The binder covers a mostly hydrophobic patch of strands and bordering loops on a FimD/PapC C-terminal domain-containing protein from Aeromonas. It is a nanobody of 117 residues, numbered sequentially along the chain, as is the target. All structures and binding outcomes here are model predictions, not measurements.

Target sequence: MVAPRRGAIVKLAYETHVGQPLLLKALRQDGSAPPFGAEVVDGRGDAVAVVGQGGLIFVRGEQGTLHVQWGNEGDERCRLDYRVPRSDPAMPYQQVAARCLTPGASS

Starting nanobody: QVQLQESGGGLVQAGGSLRLSCAASGSDLVDSQVGWYRQAPGKQRELVAVIFGGLAGLADSVKGRFTISRDNAKNTVYLQMDSLRPEDTAVYYCNAIEQDGGVRQYWGQGTQVTVSS

Modelled complex:
């Protein structure tokens, strides 16, 4: 390959930017966060993140669907859809609240 | 090819301290989500600490005792473990999720931490 890969910086001939950094604050129907350490997978089933402190999920992009899971039962998973505008260049991470919904669960 | 190498494990008495290091080669960790997991015999692997973008998270079981940090110049993530307890005994694994140009996940080989009473 042609580019130096040190940090999110420079490729020798060109750069590919797959999306802006984004912090999603996941909130379940009852207002709680998914558990720390819950697995986050995308629509293809690839693990893309893990739930951090306070329900924070770090991803790149402007929109998508995530499946958060911490067990095999239906109440041990939730679906999170997100869509955010482009971030302010002065704010390297945009934090956005996002609902993470379990089908059939009451609020 | 990204490779992660853990170090710093060993035998320590309860109440003691260890610092684990996760050094990366083949890619910078600066844009990655890096986590420390542990697995005790017969137990499922659990997330202990995670760091991304300067933000850190810790499992409730280790809050106040463990600290996760990153040294970008050394391309290394550290887990400082203080006030160790016998229940902290496990193999500790470093994990990185890199989202530059696609999603790639990497695991180290693990380092043993044994805390004696």

At the start, the binder's Phe52 and Leu55 in CDR2 lie against target Leu23, with Phe52 also reaching Phe58. Its framework residue Leu47 covers target Phe36, Gly37 and Val50, while Ile97, Gln99 and Val103 in CDR3 gather around target Val48. Asp31 in CDR1 forms a salt bridge with target Arg60. Each design is compared with the baseline, the best design up to that point, and mutations always refer to the binder.

The first design carries Gln105Ser in CDR3 and is inferior to the start by the score. Both side chains only graze target Ala47, so the contacts do not explain the loss. Gln105 stays.

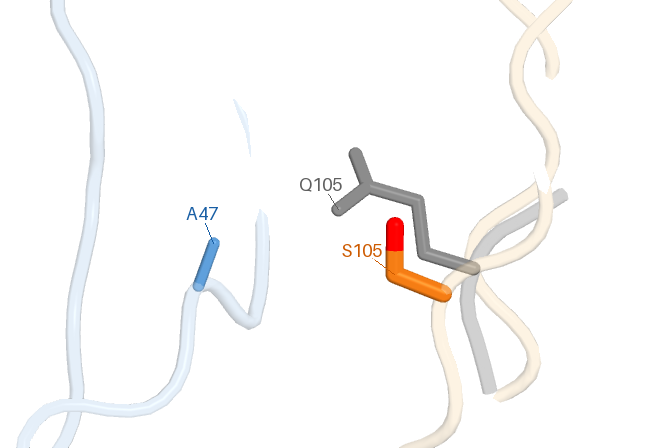
Gln105Ser beside target Ala47, with the old side chain in gray, the new one in orange and target residues in blue. Dashes in these pictures mark polar contacts in a single prediction; the text follows the consensus of the predictions, so the two can differ.

Gly57Asp, in CDR2, brings a predicted gain. The glycine merely brushes target Phe36 and Gln53, whereas the aspartate rests against Gly52 and Gln53 and hydrogen bonds to the Gln53 backbone. Binder Asp60 also gains a hydrogen bond to Gln53. Elsewhere, binder Val50 leaves target Phe36, and binder Gln99 loses its contact with Val59 and its bond to the Arg60 backbone. The new polar anchoring appears to outweigh those losses, and this design becomes the baseline.

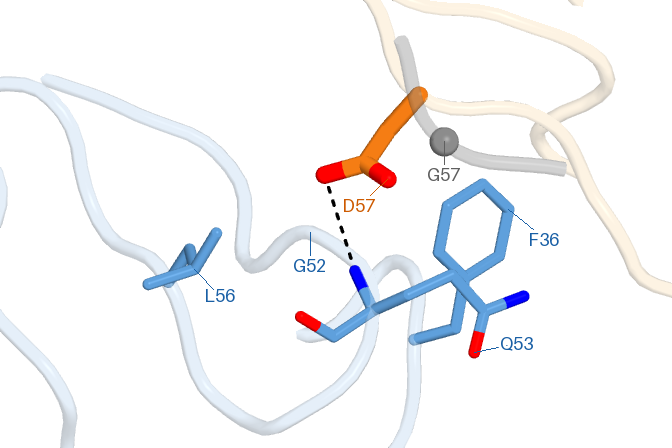
Gly57Asp with target Phe36, Gly52, Gln53 and Leu56.

With Asp31Ser/Gln105Glu, in CDR1 and CDR3, the score is essentially unchanged. Ser31 gives up the salt bridge and hardly reaches target Arg60, while Glu105 sits more closely against target Ala47, and the binder shifts. The salt bridge may be dispensable, or the two changes may offset each other. Neither is kept.

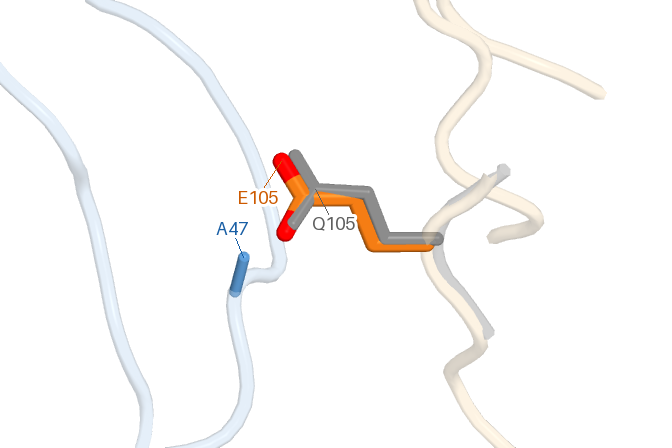
Gln105Glu beside target Ala47.

Asp57Tyr/Ile97Met, in CDR2 and CDR3, is less likely to bind, by the model. Tyr57 trades the hydrogen bond to the target Gln53 backbone for hydrophobic contact with Leu23, Leu56 and Phe58. Met97 leaves target Val48 and Ala49 and only skims Val50. As the pose shifts, binder Gln33 loses its bond to the target Val50 backbone and binder Leu47 leaves Phe36. New contacts with target Phe58 and Gln53 apparently fail to compensate, though either mutation could be responsible.

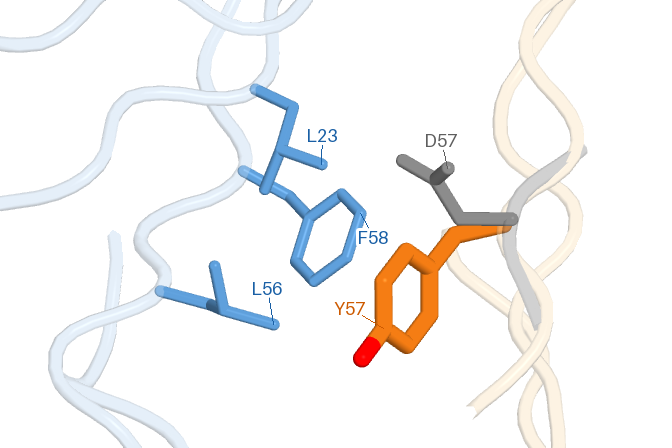
Asp57Tyr with target Leu23, Leu56 and Phe58, the old binder laid onto the new pose.

The CDR2 pair Asp57Trp/Leu58Met gives a large predicted loss. Like the tyrosine, Trp57 lies against target Leu23, Leu56 and Phe58. Met58 has no lasting contact, so both positions lose their hydrogen bonds to target Gln53, and the binder adopts a different pose. A plausible reading is that a bulky ring at 57 cannot fit beside target Gly52 and displaces the binder.

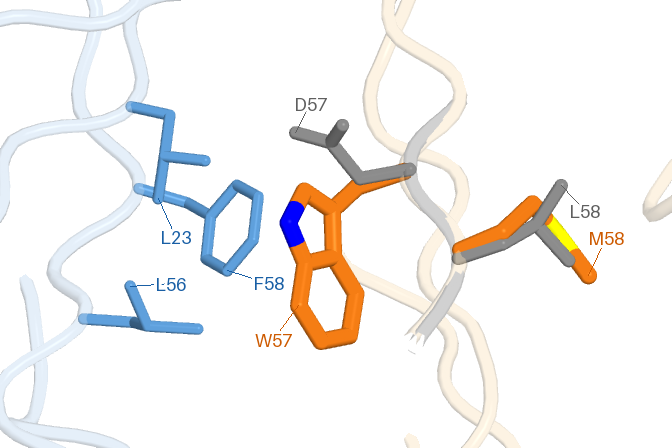
Asp57Trp/Leu58Met with target Leu23, Leu56 and Phe58, the old binder laid onto the new pose.

Leu58Lys/Ala59Met, also in CDR2, is level with the baseline by the score. Lys58 keeps the hydrogen bond to target Gln53, which uses the binder's backbone and so needs no particular side chain. Met59 touches target Phe36 as the alanine does, with no evident benefit from its extra length. The baseline stands.

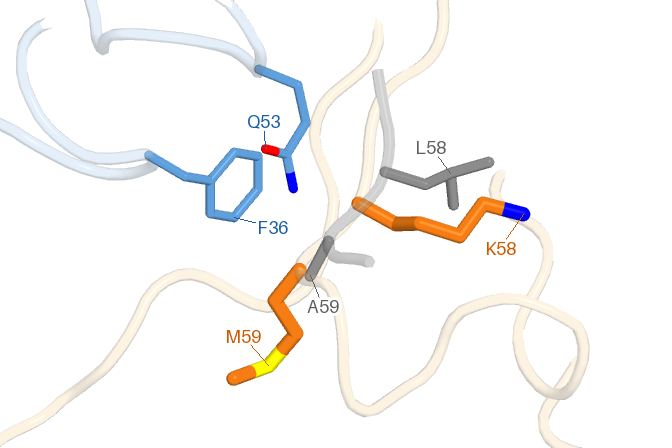
Leu58Lys/Ala59Met with target Phe36 and Gln53.

For Gln33Leu/Leu55Ile, in CDR1 and CDR2, the model predicts a loss. Leu33 keeps contact with target Ala49 and adds Phe58, but its side chain cannot make the glutamine's hydrogen bond to the Val50 backbone. Ile55 moves from target Leu23 to Phe58 and Tyr93. Binder Gln99 regains its contacts with target Val59 and Arg60, and binder Asp31 fits more closely against Arg60, yet the pair still falls short and is dropped.

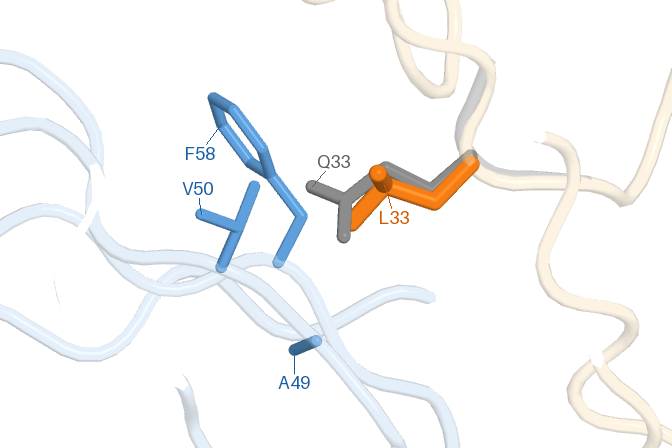
Gln33Leu with target Ala49, Val50 and Phe58, the old binder laid onto the new pose.

Gln33Ile/Asp57Asn, in CDR1 and CDR2, is superior by the score. Ile33 also gives up the hydrogen bond to the target Val50 backbone and nestles against Ala49 and Phe58, a nonpolar setting that should suit it. Asn57 is about the size of aspartate but uncharged, and it keeps both the contact with target Gly52 and the bond to the Gln53 backbone. This comparison cannot divide the credit, and both mutations enter the new baseline.

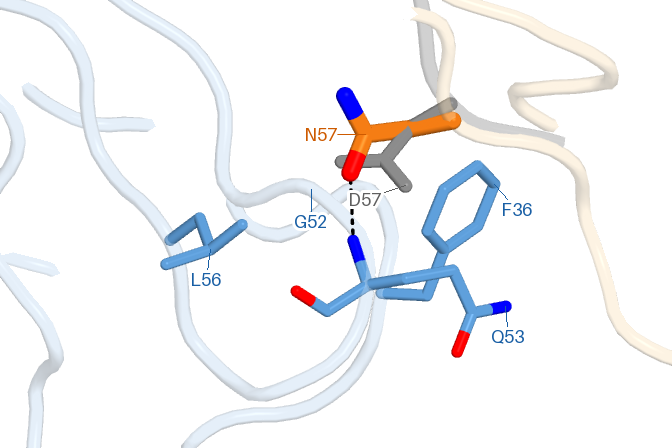
Asp57Asn with target Phe36, Gly52, Gln53 and Leu56.

Ile33Val/Phe52Thr, in CDR1 and CDR2, is far less likely to bind, by the model. Val33 loses the close fit against target Ala49 and only lightly touches Val48, Val50 and Phe58. Thr52 still meets target Phe58 but no longer reaches Leu23. Shrinking both side chains probably leaves the hydrophobic center underfilled.

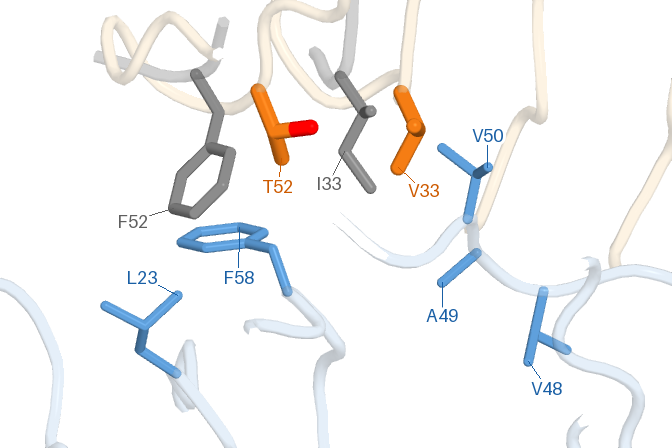
Ile33Val/Phe52Thr with target Leu23, Val48, Ala49, Val50 and Phe58.

Leu58Tyr in CDR2 makes no appreciable difference to the score. Its backbone hydrogen bond to target Gln53 persists, as it does with lysine, which again suggests that the side chain matters little. Binder Phe52 picks up target Leu56, while binder Asp60 loses its bond to Gln53. Leu58 is retained.

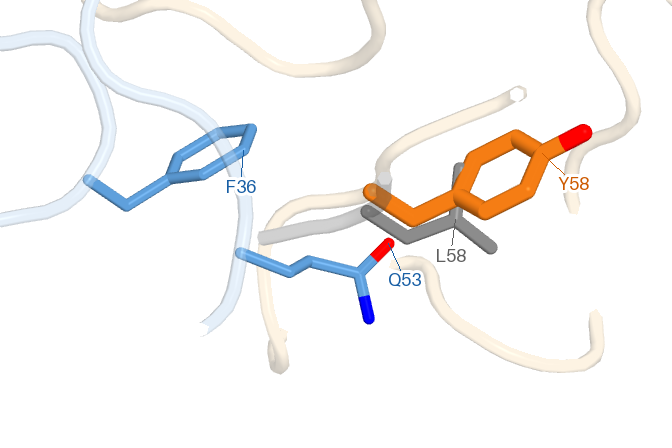
Leu58Tyr with target Phe36 and Gln53.

Phe52Glu in CDR2 produces a large predicted loss. The phenylalanine ring spans target Leu23 and Phe58, and with glutamate there the model cannot place the binder reliably. Burying a carboxylate against nonpolar side chains costs it its water without offering a partner, which likely compounds the loss of the ring.

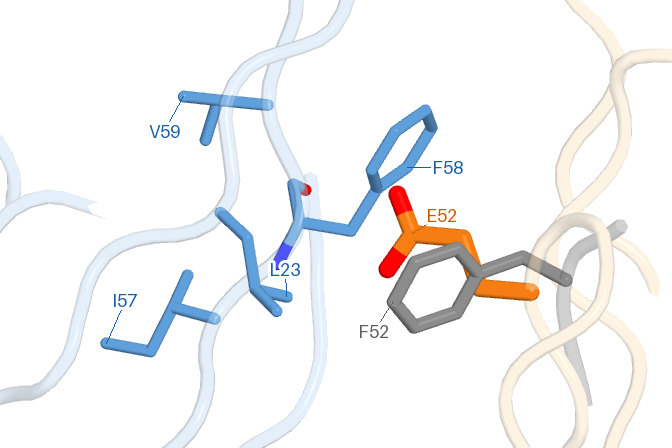
Phe52Glu with target Leu23, Ile57, Phe58 and Val59, the variant laid onto the earlier design's pose.

The CDR2 combination Leu55Ile/Asn57Asp scores about the same as the baseline and is not adopted. Ile55 here stays on target Leu23, and Asp57 makes the same bond to the Gln53 backbone as asparagine, so both exchanges seem to be tolerated. This design also differs from the Gln33Leu/Leu55Ile design only at position 33, and it fares better. Isoleucine is therefore favored over leucine there, perhaps because its branch near the backbone fits more snugly between target Ala49 and Phe58.

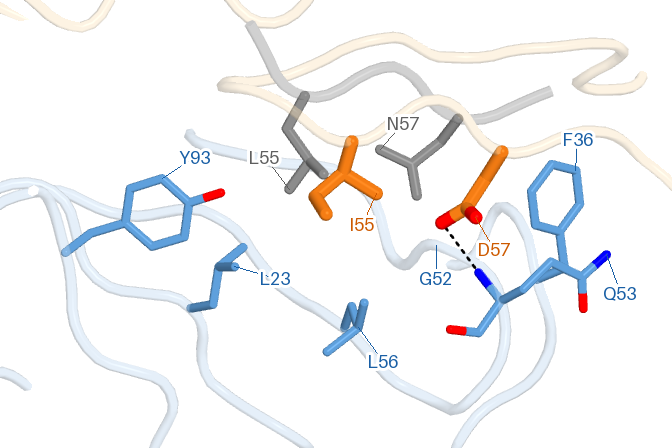
Leu55Ile/Asn57Asp with target Leu23, Phe36, Gly52, Gln53, Leu56 and Tyr93.

By the score, Asp31Val/Asn57Tyr, in CDR1 and CDR2, is far inferior. It removes the side chains that form the salt bridge to target Arg60 and the bond to the Gln53 backbone, and no dependable pose emerges. Every design with an aromatic residue at 57 has lost ground, which casts suspicion on the tyrosine, although each carries a second mutation.

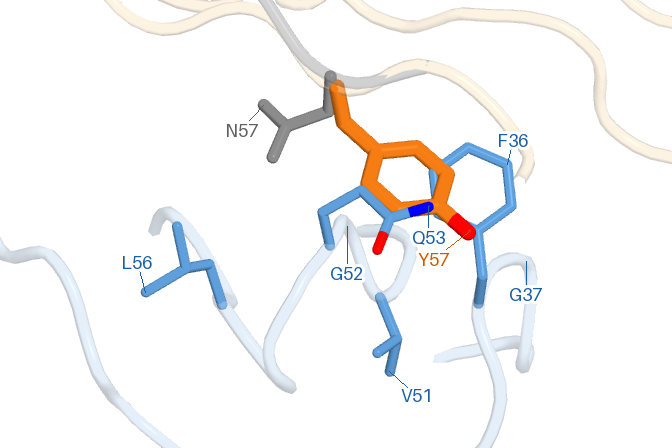
Asn57Tyr with target Phe36, Gly37, Val51, Gly52, Gln53 and Leu56, the variant laid onto the earlier design's pose.

Gln105Ser in CDR3, now made on the current baseline, is a large predicted loss. Gln105 has only a glancing contact with target Ala47, yet with serine the binder's placement becomes uncertain. The contacts again offer no explanation. Since the similarly sized glutamate was tolerated alongside Asp31Ser, a longer side chain may help support the CDR3 loop.

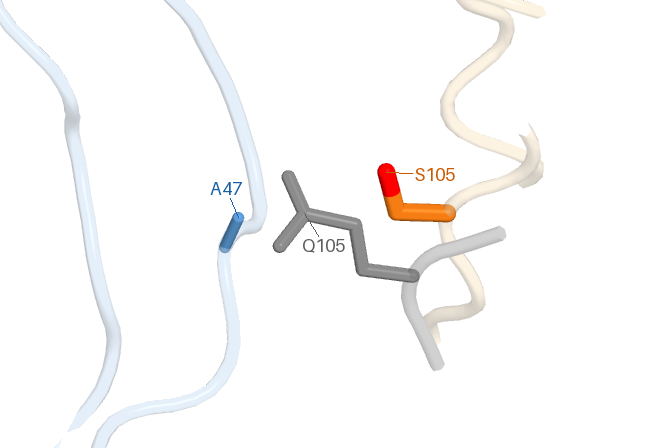
Gln105Ser beside target Ala47.

Val50Asp/Phe52Trp, both in CDR2, leaves the nanobody much less likely to bind, by the model. In the baseline, binder Val50 meets the target's own Val50, and Phe52 lies on Leu23 and Phe58. The variant has no trustworthy pose. A buried charge at 50 or an oversized ring at 52 could each be the cause.

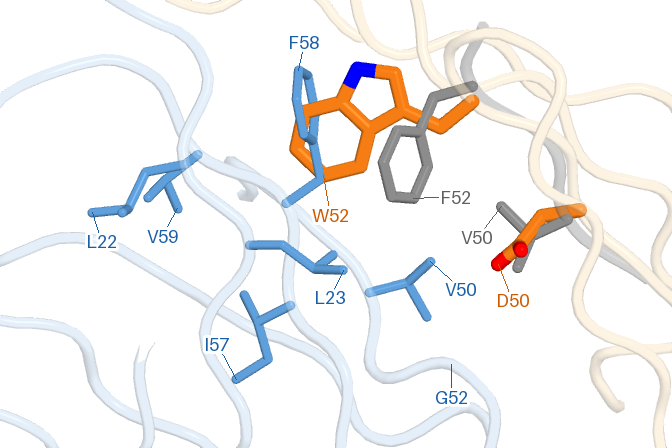
Val50Asp/Phe52Trp with target Leu22, Leu23, Val50, Gly52, Ile57, Phe58 and Val59, the variant laid onto the earlier design's pose.

Val50Ile in CDR2 is far inferior by the score. The isoleucine still contacts target Val50, but the binder shifts and its Leu55 comes to touch target Tyr93. Isoleucine is only one methylene larger than valine and just as nonpolar, so the result suggests a tight space with no room to spare.

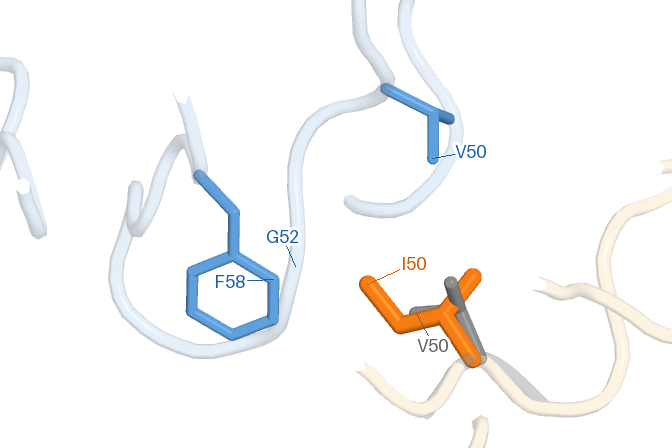
Val50Ile with target Val50, Gly52 and Phe58.

With Gln99Val in CDR3, the predicted loss is large. In the baseline, Gln99 hydrogen bonds to the backbone of target Val48 and Phe58 and also leans on Phe58. Valine has neither the reach nor the amide for that role, and the model finds no settled binding position. The glutamine probably ties CDR3 to exposed backbone on the target's strands.

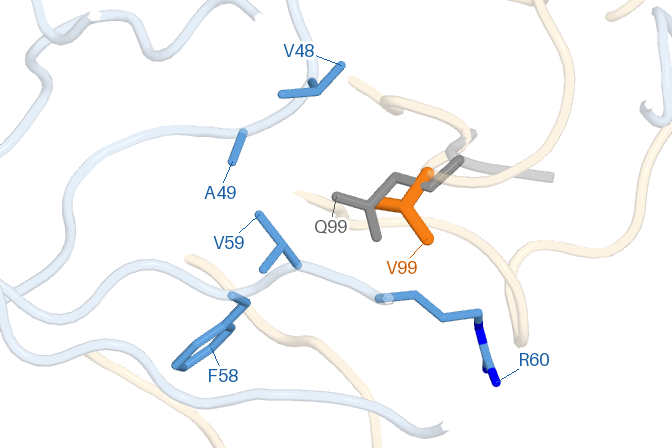
Gln99Val with target Val48, Ala49, Phe58, Val59 and Arg60.

The best design overall is the one produced by Gln33Ile/Asp57Asn, which differs from the starting nanobody by Gln33Ile/Gly57Asn. It is superior to the start by the score, and its predicted interface is moderately confident.

Final nanobody: QVQLQESGGGLVQAGGSLRLSCAASGSDLVDSIVGWYRQAPGKQRELVAVIFGGLANLADSVKGRFTISRDNAKNTVYLQMDSLRPEDTAVYYCNAIEQDGGVRQYWGQGTQVTVSS

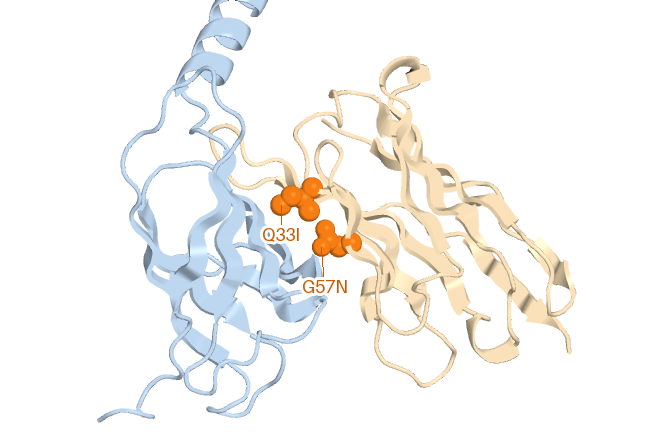
The whole final complex, with the target in pale blue, the binder in pale orange and the side chains that differ from the start as orange spheres.

For this target, the predictions favor a closely fitted hydrophobic center. Binder Phe52 spans target Leu23 and Phe58, Ile33 sits against Ala49 and Phe58, and Val50 meets target Val50. Size and shape appear to count as much as hydrophobicity, since leucine at 33, isoleucine at 50 and shrinking 33 and 52 together are all disfavored, as are the designs with an acid at 50 or 52. Binder Leu47, Ile97 and Val103 extend the nonpolar cover over target Phe36 and Val48, though none is tested alone.

Around that center, the predictions favor polar side chains that reach the target's backbone: asparagine or aspartate at binder position 57 for target Gln53, and glutamine at 99 for Val48 and Phe58. Aromatic residues at 57 and valine at 99 are best avoided, as is serine at 105 despite that position's faint contact. Asp31 pairs with target Arg60, but the need for it is unresolved. The most latitude appears at binder position 58, which bonds through its backbone, and in modest nonpolar exchanges at 55 and 59.